Engineer: The surface our antibody Fv covers on Immunity protein 50, from Streptomyces, is a set of strands and their connecting loops, with acidic side chains scattered among hydrophobic ones.

The target sequence is MQIKCETWVPSHETRMLDLADIPLVYRDAKESASPTFTWNDLGDEVLIVVVGDDYSTVTLMREDTFYNLAISDSVDMREIQVSGDIAMWPEGQVLPRELGLEVLLRVPDVESLVREYRWEEQ

The starting design is VH: EVQLVESGGGLVQPGGSLRLSCAASGFTISMGSMHWVRQAPGKGLEWVASIKASSGYTSYADSVKGRFTISADTSKNTAYLQMNSLRAEDTAVYYCARGNGRGPPSRLIFTYWGQGTLVTVSS VL: DIQMTQSPSSLSASVGDRVTITCRASQSIGGFLAWYQQKPGKAPKLLIYSVKKLQSGVPSRFSGSRSGTDFTLTISSLQPEDFATYYCQQGDLSTGIFTFGQGTKVEIK

Structure prediction before any mutation:
């Protein structure tokens, strides 16, 4: 099982990583490169993790619906880097950096992720 | 309120050049992606080019690659399409478009559109 | 290269009819499918994104669905303002390349 790692700055680069390689690559990732980790991007269930220097975000697609992992109800908006873009993101869905890694390492067990975390429909 | 206003269309001879502008208001173009989509008279929509303003990443349809260049000037809140080596088949209304600037890249949509500018390439 | 093939190319219908438009992707595209409405002389308008999610302000008579690589736009009860051309569109998350279907013109019967 492989995870797609993309960086967008200075140019778009793609790597396919085994789960065993993810912790090192993730912890070395820099917000300045706009890193994104994607599991199963053309499948029926997709997990997308965006990584910043002190934050992460997690998006889950299942049954053609996109959800963001939420750790609070805050709807205040924050600018973050997302796959080479700047996007406005609800603060309650901007996560600690290490939470994104924890979630990413649990694929393909989507059912446990759905049970264990709070998800807000986009 | 988000608005996109295209300008710079007109008549040009084959092999000529033209630069289109898309002036944006109601949002900052450094947030999100800007796109050009064209429609030849009586035909369907064709995506032409996109830019992720923050990273500078660009993508192009095969039909225009090497001839067209998309760019952005964040100080003027304006996106551009430089069109070189124009051909008769480039005749179209050119729309500027943008996503909503929110949410994950997985949406990959054109939420806001300008009204278009006509480019006519004929002898 | 991903191709999006719409059917039918055109159809005639009456107010109140149920209308179904199909868009087939040449390969798997996941959930990255949107629908647009365009009236003559106007820019396209986003109706549906992520296969089935209605854009704000779009009436609930519009719906979207998927079966494999076949995507469907349904108008449950056609209204006078729905006579237009409809386009599907996919986007590729990694390449940033987009493809439209060729369009389906819905005309008054």
């Amino acid at each position: 099982m492989q995870i797609k790692c993309e960086t967008w700055v200075p140019s778009h680069e793609t790597r396919m990583l085994d789960l065993a390689d993810i912790p090192l690559v993730y912890r070395d990732a820099k917000e300045s490169a706009s890193p994104t980790f994607t599991w199963n991007d053309l499948g029926d269930e997709v997990l997308i993790v965006v990584v910043g220097d002190d934050y992460s975000t997690v998006t889950l697609m299942r049954e053609d619906t996109f959800y963001n992992l939420a750790i609070s109800d805050s709807v205040d908006m924050r600018e973050i880097q997302v796959s080479g873009d700047i996007a406005m993101w609800p603060e309650g869905q901007v996560l600690p950096r290490e939470l994104g890694l924890e979630v990413l390492l649990r694929v393909p067990d989507v059912e446990s992720l759905v049970r264990e975390y709070r998800w807000e429909e986009q | 309120e988000v608005q996109l206003v295209e300008s710079g269309g007109g008549l040009v001879q084959p092999g000529g050049s033209l630069r289109l502008s898309c002036a944006a208001s109601g949002f900052t173009i450094s947030m999100g992606s800007m796109h050009w989509v064209r429609q030849a008279p009586g035909k369907g929509l064709e995506w032409v080019a996109s830019i992720k303003a923050s990273s500078g990443y660009t993508s192009y349809a095969d039909s225009v690659k090497g001839r067209f260049t998309i760019s952005a000037d964040t100080s003027k809140n304006t996106a551009y399409l430089q069109m070189n080596s124009l051909r008769a088949e480039d005749t179209a209304v050119y729309y500027c478009a943008r996503g909503n600037g929110r949410g994950p890249p997985s949406r990959l949509i054109f939420t806001y559109w300008g009204q278009g500018t006509l480019v006519t390439v004929s002898s | 290269d991903i191709q999006m093939t719409q059917s039918p190319s055109s159809l005639s219908a009456s107010v109140g009819d149920r209308v179904t438009i199909t868009c087939r992707a040449s390969q798997s595209i996941g959930g990255f499918l949107a629908w647009y409405q365009q009236k003559p002389g106007k820019a396209p308008k986003l109706l549906i994104y992520s296969v089935k999610k209605l854009q704000s302000g779009v009436p609930s008579r519009f719906s979207g669905s998927r079966s494999g690589t076949d995507f469907t736009l349904t108008i449950s009860s056609l209204q006078p303002e729905d006579f237009a051309t409809y386009y599907c569109q996919q986007g590729d998350l990694s390449t940033g390349i987009f493809t439209f279907g060729q369009g389906t013109k819905v005309e008054i019967k």

Analyst: Every structure and outcome here is a computed prediction, untested by experiment. Numbering is sequential along each chain, and the template is the best design so far.

Engineer: The first variant takes VH Ser106 to Gly, in CDR-H3, where the serine has no steady target contact. Can it out-bind the template in the prediction?

Analyst: No, it falls far short, with no reliable binding pose. Contacts don't explain this, though glycine may make the loop too flexible.

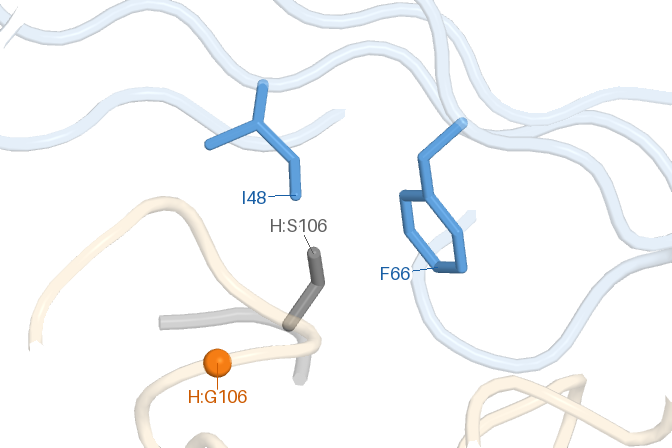
VH Ser106 to Gly, overlaid on the earlier pose near target Ile48 and Phe66, with the old side chain gray, the new orange and target residues blue. The close-ups each come from a single predicted structure, whose polar contacts are dashed; a bond that most other predictions lack is treated as absent in the text.

Engineer: Next come VH Lys52 to Glu, Tyr57 to Phe and Gly101 to Thr. Lys52 packs against target Trp8, Gly84 and Asp85, forms a salt bridge with Asp85 and hydrogen-bonds to the Ser83 backbone. Tyr57 lies against target Trp8 and His12, while Gly101 grazes Ile86, Ala87 and Met88. Does predicted affinity improve?

Analyst: No, it drops sharply, and the placement becomes uncertain. Glutamate beside target Asp85 plausibly repels it, but the three substitutions can't be judged separately.

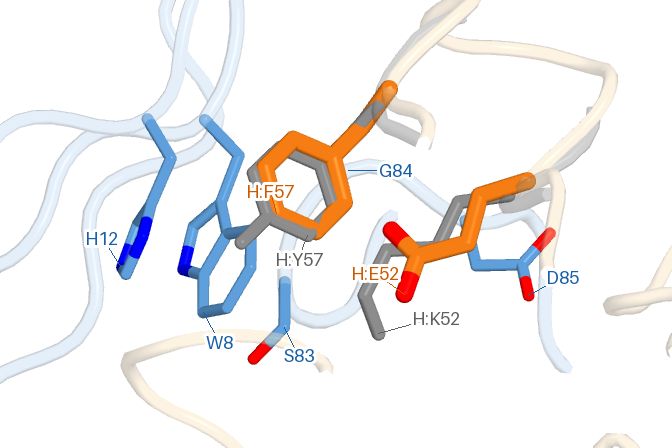
VH Lys52 to Glu and Tyr57 to Phe, with target Trp8, His12, Ser83, Gly84 and Asp85.

Engineer: What is the expected affinity change for VH Tyr57 to Trp alone, at that CDR-H2 contact with target Trp8 and His12?

Analyst: A large decrease, with no dependable pose. The larger ring may not fit where tyrosine does.

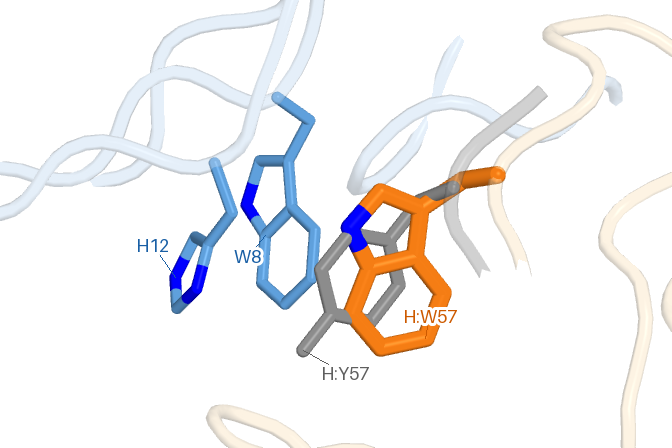
VH Tyr57 to Trp, with target Trp8 and His12.

Engineer: VH Gly32, in CDR-H1, makes a backbone-to-backbone hydrogen bond with target Ile86. Does Gly32 to Lys strengthen predicted binding?

Analyst: No, binding gets much weaker, and no convincing pose emerges. Backbones this close probably leave little room for a side chain.

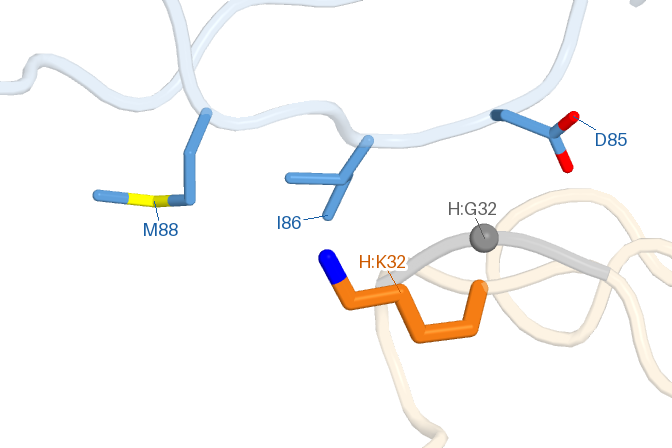
VH Gly32 to Lys, overlaid on the earlier pose near target Asp85, Ile86 and Met88.

Engineer: How would VH Lys52 to Arg change modelled engagement, given the lysine's contacts with target Trp8 and Ser83 through Asp85?

Analyst: It strengthens engagement greatly, and this variant becomes the template. Arginine keeps the bond to the target's Ser83 backbone and the packing on Gly84 and Asp85, but loses the salt bridge and the Trp8 contact. VH Ile29 now meets target Glu79 and Met88, and the VH Ser30 backbone bonds to Glu79, while VH Met31 leaves Met88. The gain may come from this reseating of CDR-H1.

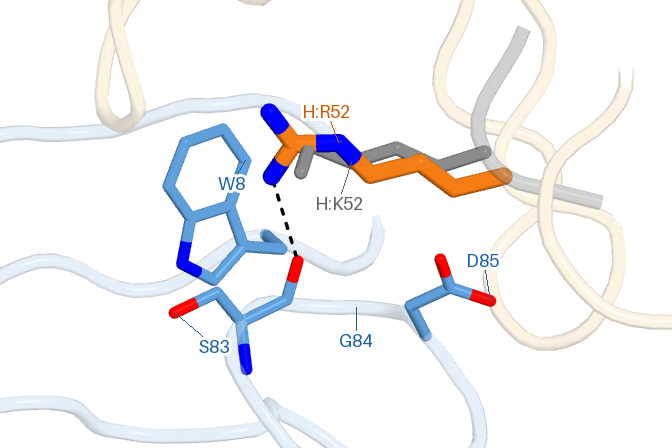
VH Lys52 to Arg, with target Trp8, Ser83, Gly84 and Asp85.

Engineer: Now take VH Ser30 to Gly, VH Arg102 to Glu and VL Ser94 to Gln. Ser30 has that bond to target Glu79, Arg102 brushes target Met77 and Ala87 through Trp89, and Ser94 hydrogen-bonds to target Lys4, Glu6 and His12. Is this variant predicted to out-bind the template?

Analyst: No, it falls well short, without a trustworthy pose. Extra negative charge on an acidic surface could hurt, as could disturbing the VL serine's bonds, but neither is isolated.

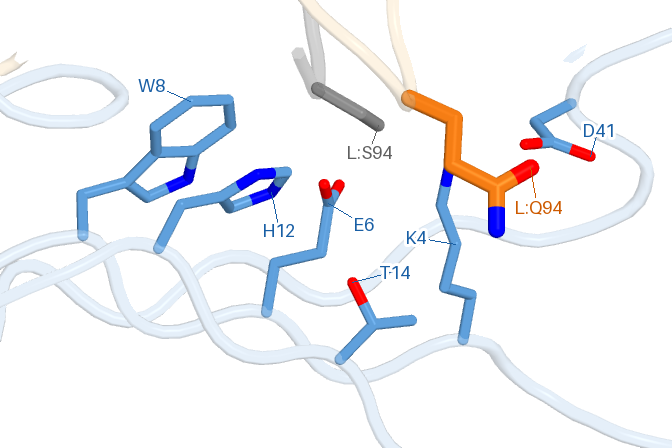
VL Ser94 to Gln, with target Lys4, Glu6, Trp8, His12, Thr14 and Asp41.

Engineer: VL Lys52, in CDR-L2, packs against target Asp64 and hydrogen-bonds to Thr65 and the Glu63 backbone. Tell me whether Lys52 to Tyr improves predicted affinity.

Analyst: No, affinity drops steeply, and the pose is unresolved. This acidic loop likely prefers a flexible, positive donor to a neutral ring.

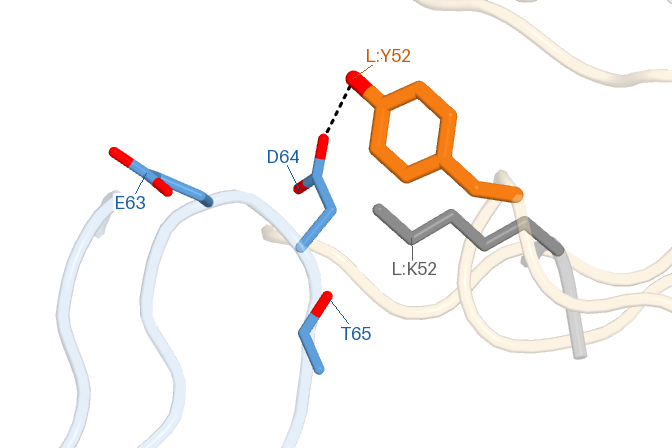
VL Lys52 to Tyr, with target Glu63, Asp64 and Thr65.

Engineer: Consider VH Ser33 to Tyr, VH Pro105 to Thr and VL Lys53 to His. Ser33 bonds to target Asp85 through both backbone and side chain. Pro105 rests on target Phe66 and Gln122, and Lys53 pairs with target Glu121 and bonds to the Gln122 backbone. What affinity change is expected?

Analyst: A large decrease, with no settled placement. Tyrosine may crowd target Asp85, threonine may loosen CDR-H3, and histidine is a poor salt-bridge partner. Any could contribute.

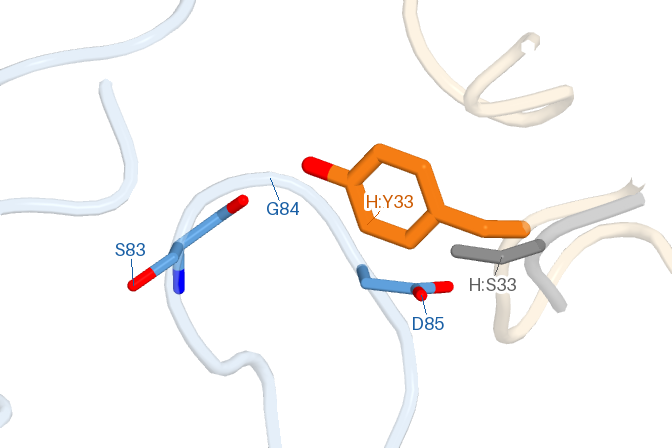
VH Ser33 to Tyr, overlaid on the earlier pose near target Ser83, Gly84 and Asp85.

Engineer: Does VH Ser33 to Ala, alone at that contact with target Asp85, strengthen predicted binding?

Analyst: No, binding gets weaker. Alanine hardly reaches Asp85, and VH Ile29 and Ser30 lose their contacts. The missing hydroxyl is the likely cause.

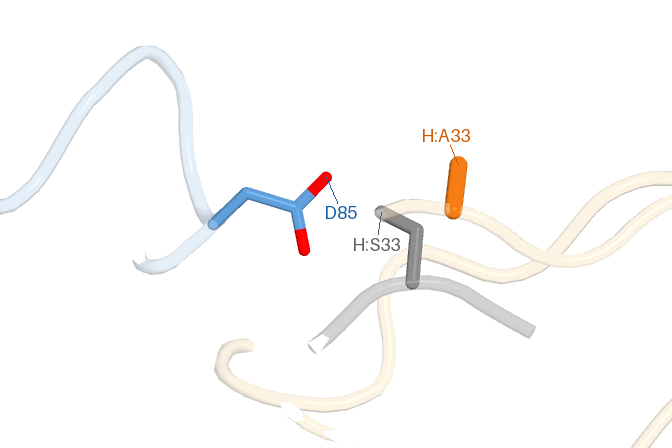
VH Ser33 to Ala, with target Asp85.

Engineer: VH Ser54 hydrogen-bonds to target Gln81 and packs against Asp85 and Ile86. How would Ser54 to Glu change modelled engagement?

Analyst: It weakens engagement greatly. The packing stays, but the Gln81 bond goes, as do the VH Ile29 and Ser30 contacts. A carboxylate so near target Asp85 is probably unfavorable.

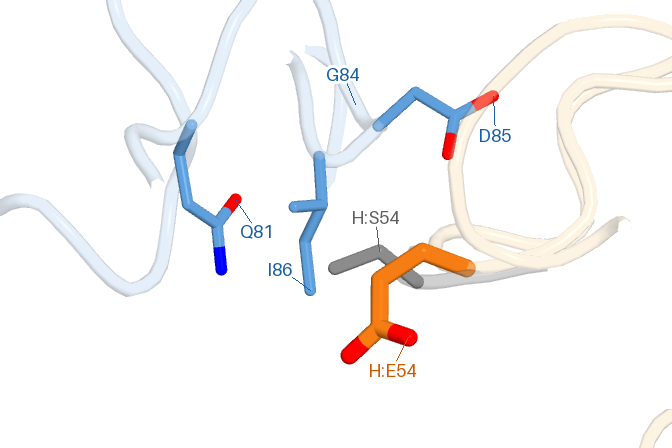
VH Ser54 to Glu, with target Gln81, Gly84, Asp85 and Ile86.

Engineer: VH Arg107, in CDR-H3, lies against target Val82 and Asp85, forming a salt bridge with the latter. Can the Arg107 to Tyr variant out-bind the template in the prediction?

Analyst: No, it roughly ties, so the template stays. Tyrosine keeps the packing without the salt bridge, which suggests that this charge is dispensable.

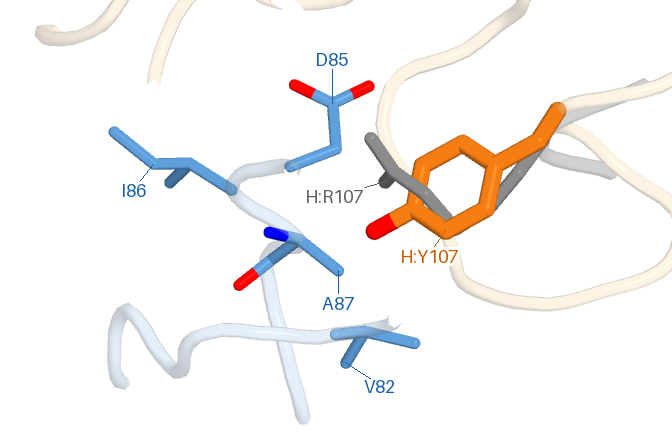
VH Arg107 to Tyr, with target Val82, Asp85, Ile86 and Ala87.

Engineer: Take VH Gly32 to Asp, VH Ser33 to Thr and VL Lys53 to Asp. Gly32 now only skims target Asp85, Ser33 bonds to it, and Lys53 holds target Glu121 and Gln122. Does predicted affinity improve?

Analyst: No, it drops heavily, leaving no credible pose. Both aspartates would face target acids, so repulsion is plausible, though the threonine's share is unknown.

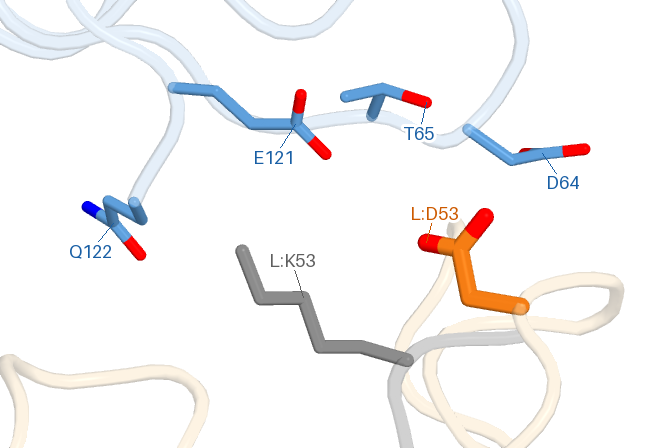
VL Lys53 to Asp, with target Asp64, Thr65, Glu121 and Gln122.

Engineer: What is the expected affinity change for VH Ser33 to Asn, again starting from the serine's bonds to target Asp85?

Analyst: A large decrease. Asparagine still bonds to Asp85, but the backbone bond is lost, along with the VH Ile29 and Ser30 contacts. Taken with alanine, this suggests the site needs a donor that is also small.

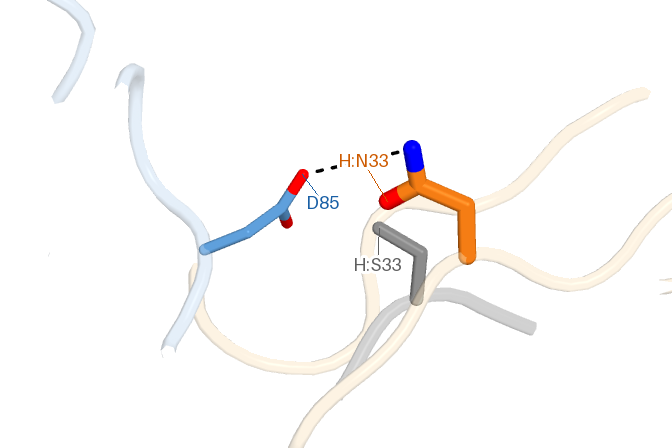
VH Ser33 to Asn, with target Asp85.

Engineer: VH Pro104 sits on target Ile48 and Trp89, while VL Gly30, in CDR-L1, has no steady contact. Do VH Pro104 to Phe and VL Gly30 to Val together strengthen predicted binding?

Analyst: Yes, they strengthen it, and both enter the template. Phenylalanine keeps those partners and adds target Val50, Thr59 and Val82, plus a backbone bond to Gln122. Valine lightly touches target Asp41, Leu42, Val46, Met61 and Phe66. VH Ile29 and Ser30 lose their contacts here too, so those seem inessential. Better filling of the hydrophobic patch probably helps, though neither substitution is tested alone.

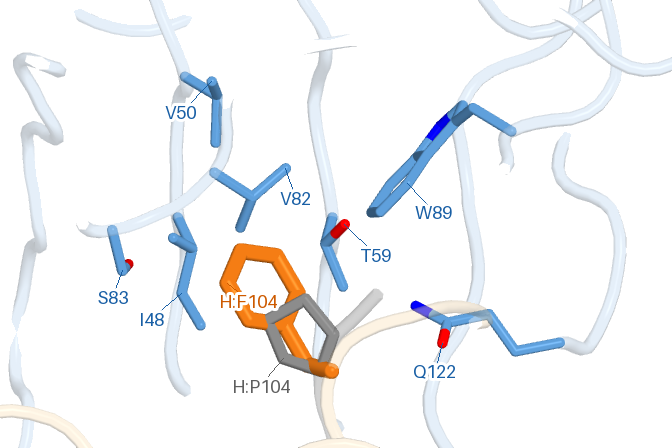
VH Pro104 to Phe, with target Ile48, Val50, Thr59, Val82, Ser83, Trp89 and Gln122.

Engineer: Next are VH Ile29 to Tyr, Arg52 to Lys and Arg107 to Ala. Ile29 has no steady contact, Arg52 holds target Ser83 through Asp85, and Arg107 packs against target Val82 and Asp85, with a bond to the Val82 backbone and its salt bridge. How would modelled engagement change?

Analyst: It strengthens, and all three carry forward. Tyrosine packs against target Met88, lysine keeps Arg52's contacts, and alanine makes no lasting ones. VH Ser30 now bonds to target Glu79 through backbone and side chain and touches Ile86. A better-seated CDR-H1 may outweigh the lost salt bridge, but the credit is shared.

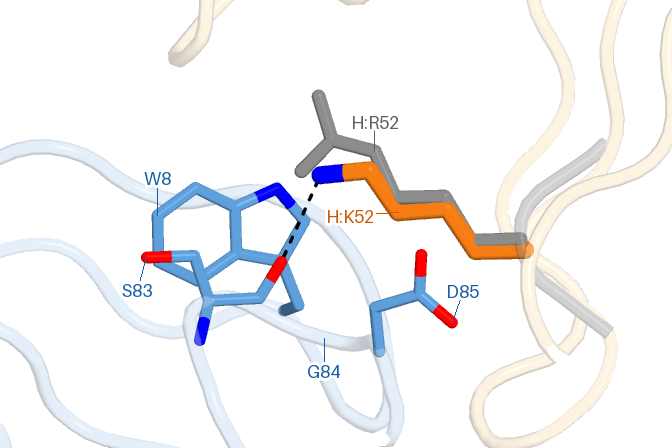
VH Arg52 to Lys, with target Trp8, Ser83, Gly84 and Asp85.

Engineer: Take VH Ser30 to Thr, Gly103 to Glu and Phe104 to Tyr. Ser30 holds target Glu79 and Ile86, Gly103 skims target Ala87 through Trp89, and Phe104 packs among target Ile48, Thr59, Phe66, Val82 and Trp89. Is this variant predicted to out-bind the template?

Analyst: No, it falls short. Threonine keeps serine's contacts, and glutamate only brushes target Trp89 and Gln122. Tyrosine gains a backbone bond to Gln122 but loses Thr59 and Phe66, while VH Ser55 loses its backbone-to-backbone bond with target Gly84. The tyrosine hydroxyl may suit the hydrophobic patch poorly, although the other substitutions could be responsible.

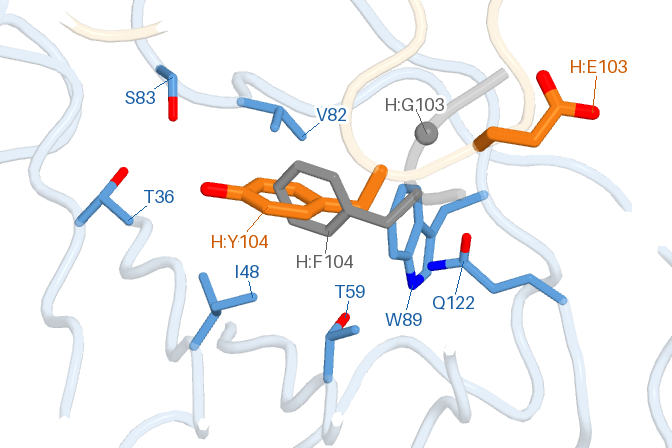
VH Phe104 to Tyr and Gly103 to Glu, with target Thr36, Ile48, Thr59, Val82, Ser83, Trp89 and Gln122.

Engineer: Which design is best overall?

Analyst: The one with VH Tyr29, Phe104 and Ala107 and VL Val30, with VH Lys52 restored. It is predicted to bind far better than the start, with a confidently modelled interface.

Its sequence is VH: EVQLVESGGGLVQPGGSLRLSCAASGFTYSMGSMHWVRQAPGKGLEWVASIKASSGYTSYADSVKGRFTISADTSKNTAYLQMNSLRAEDTAVYYCARGNGRGFPSALIFTYWGQGTLVTVSS VL: DIQMTQSPSSLSASVGDRVTITCRASQSIVGFLAWYQQKPGKAPKLLIYSVKKLQSGVPSRFSGSRSGTDFTLTISSLQPEDFATYYCQQGDLSTGIFTFGQGTKVEIK

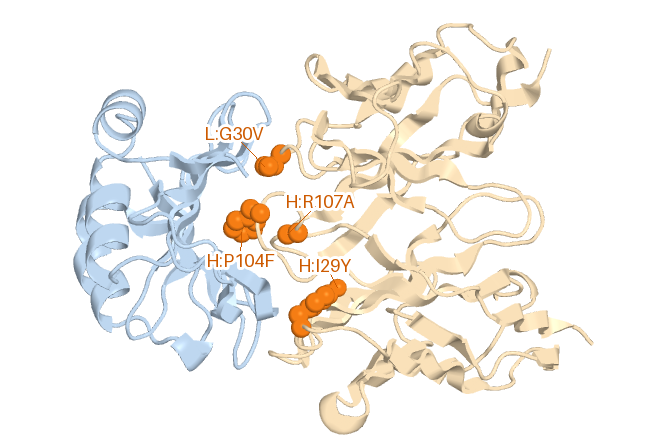
The whole final complex, with the target pale blue, the binder pale orange and side chains that differ from the start as orange spheres.

Engineer: What does this target want from a binder?

Analyst: Around target Gln81 through Ile86, the predictions favor small hydroxyl residues at VH 33 and 54, glycine at VH 32, and lysine or arginine at VH 52. They favor keeping VH Tyr57 against target Trp8 and His12, VH Ser106 in CDR-H3, and VL Lys52 at the acidic loop around target Asp64. With less certainty, since these come from combined substitutions, they favor phenylalanine at VH 104 in the patch between target Ile48 and Trp89, tyrosine at VH 29 on target Met88, and lysine at VL 53 near target Gln122. VH 107 needs no charge. They disfavor added acids near the target's own, extra bulk at VH 32, 33 and 57, and glycine at VH 106.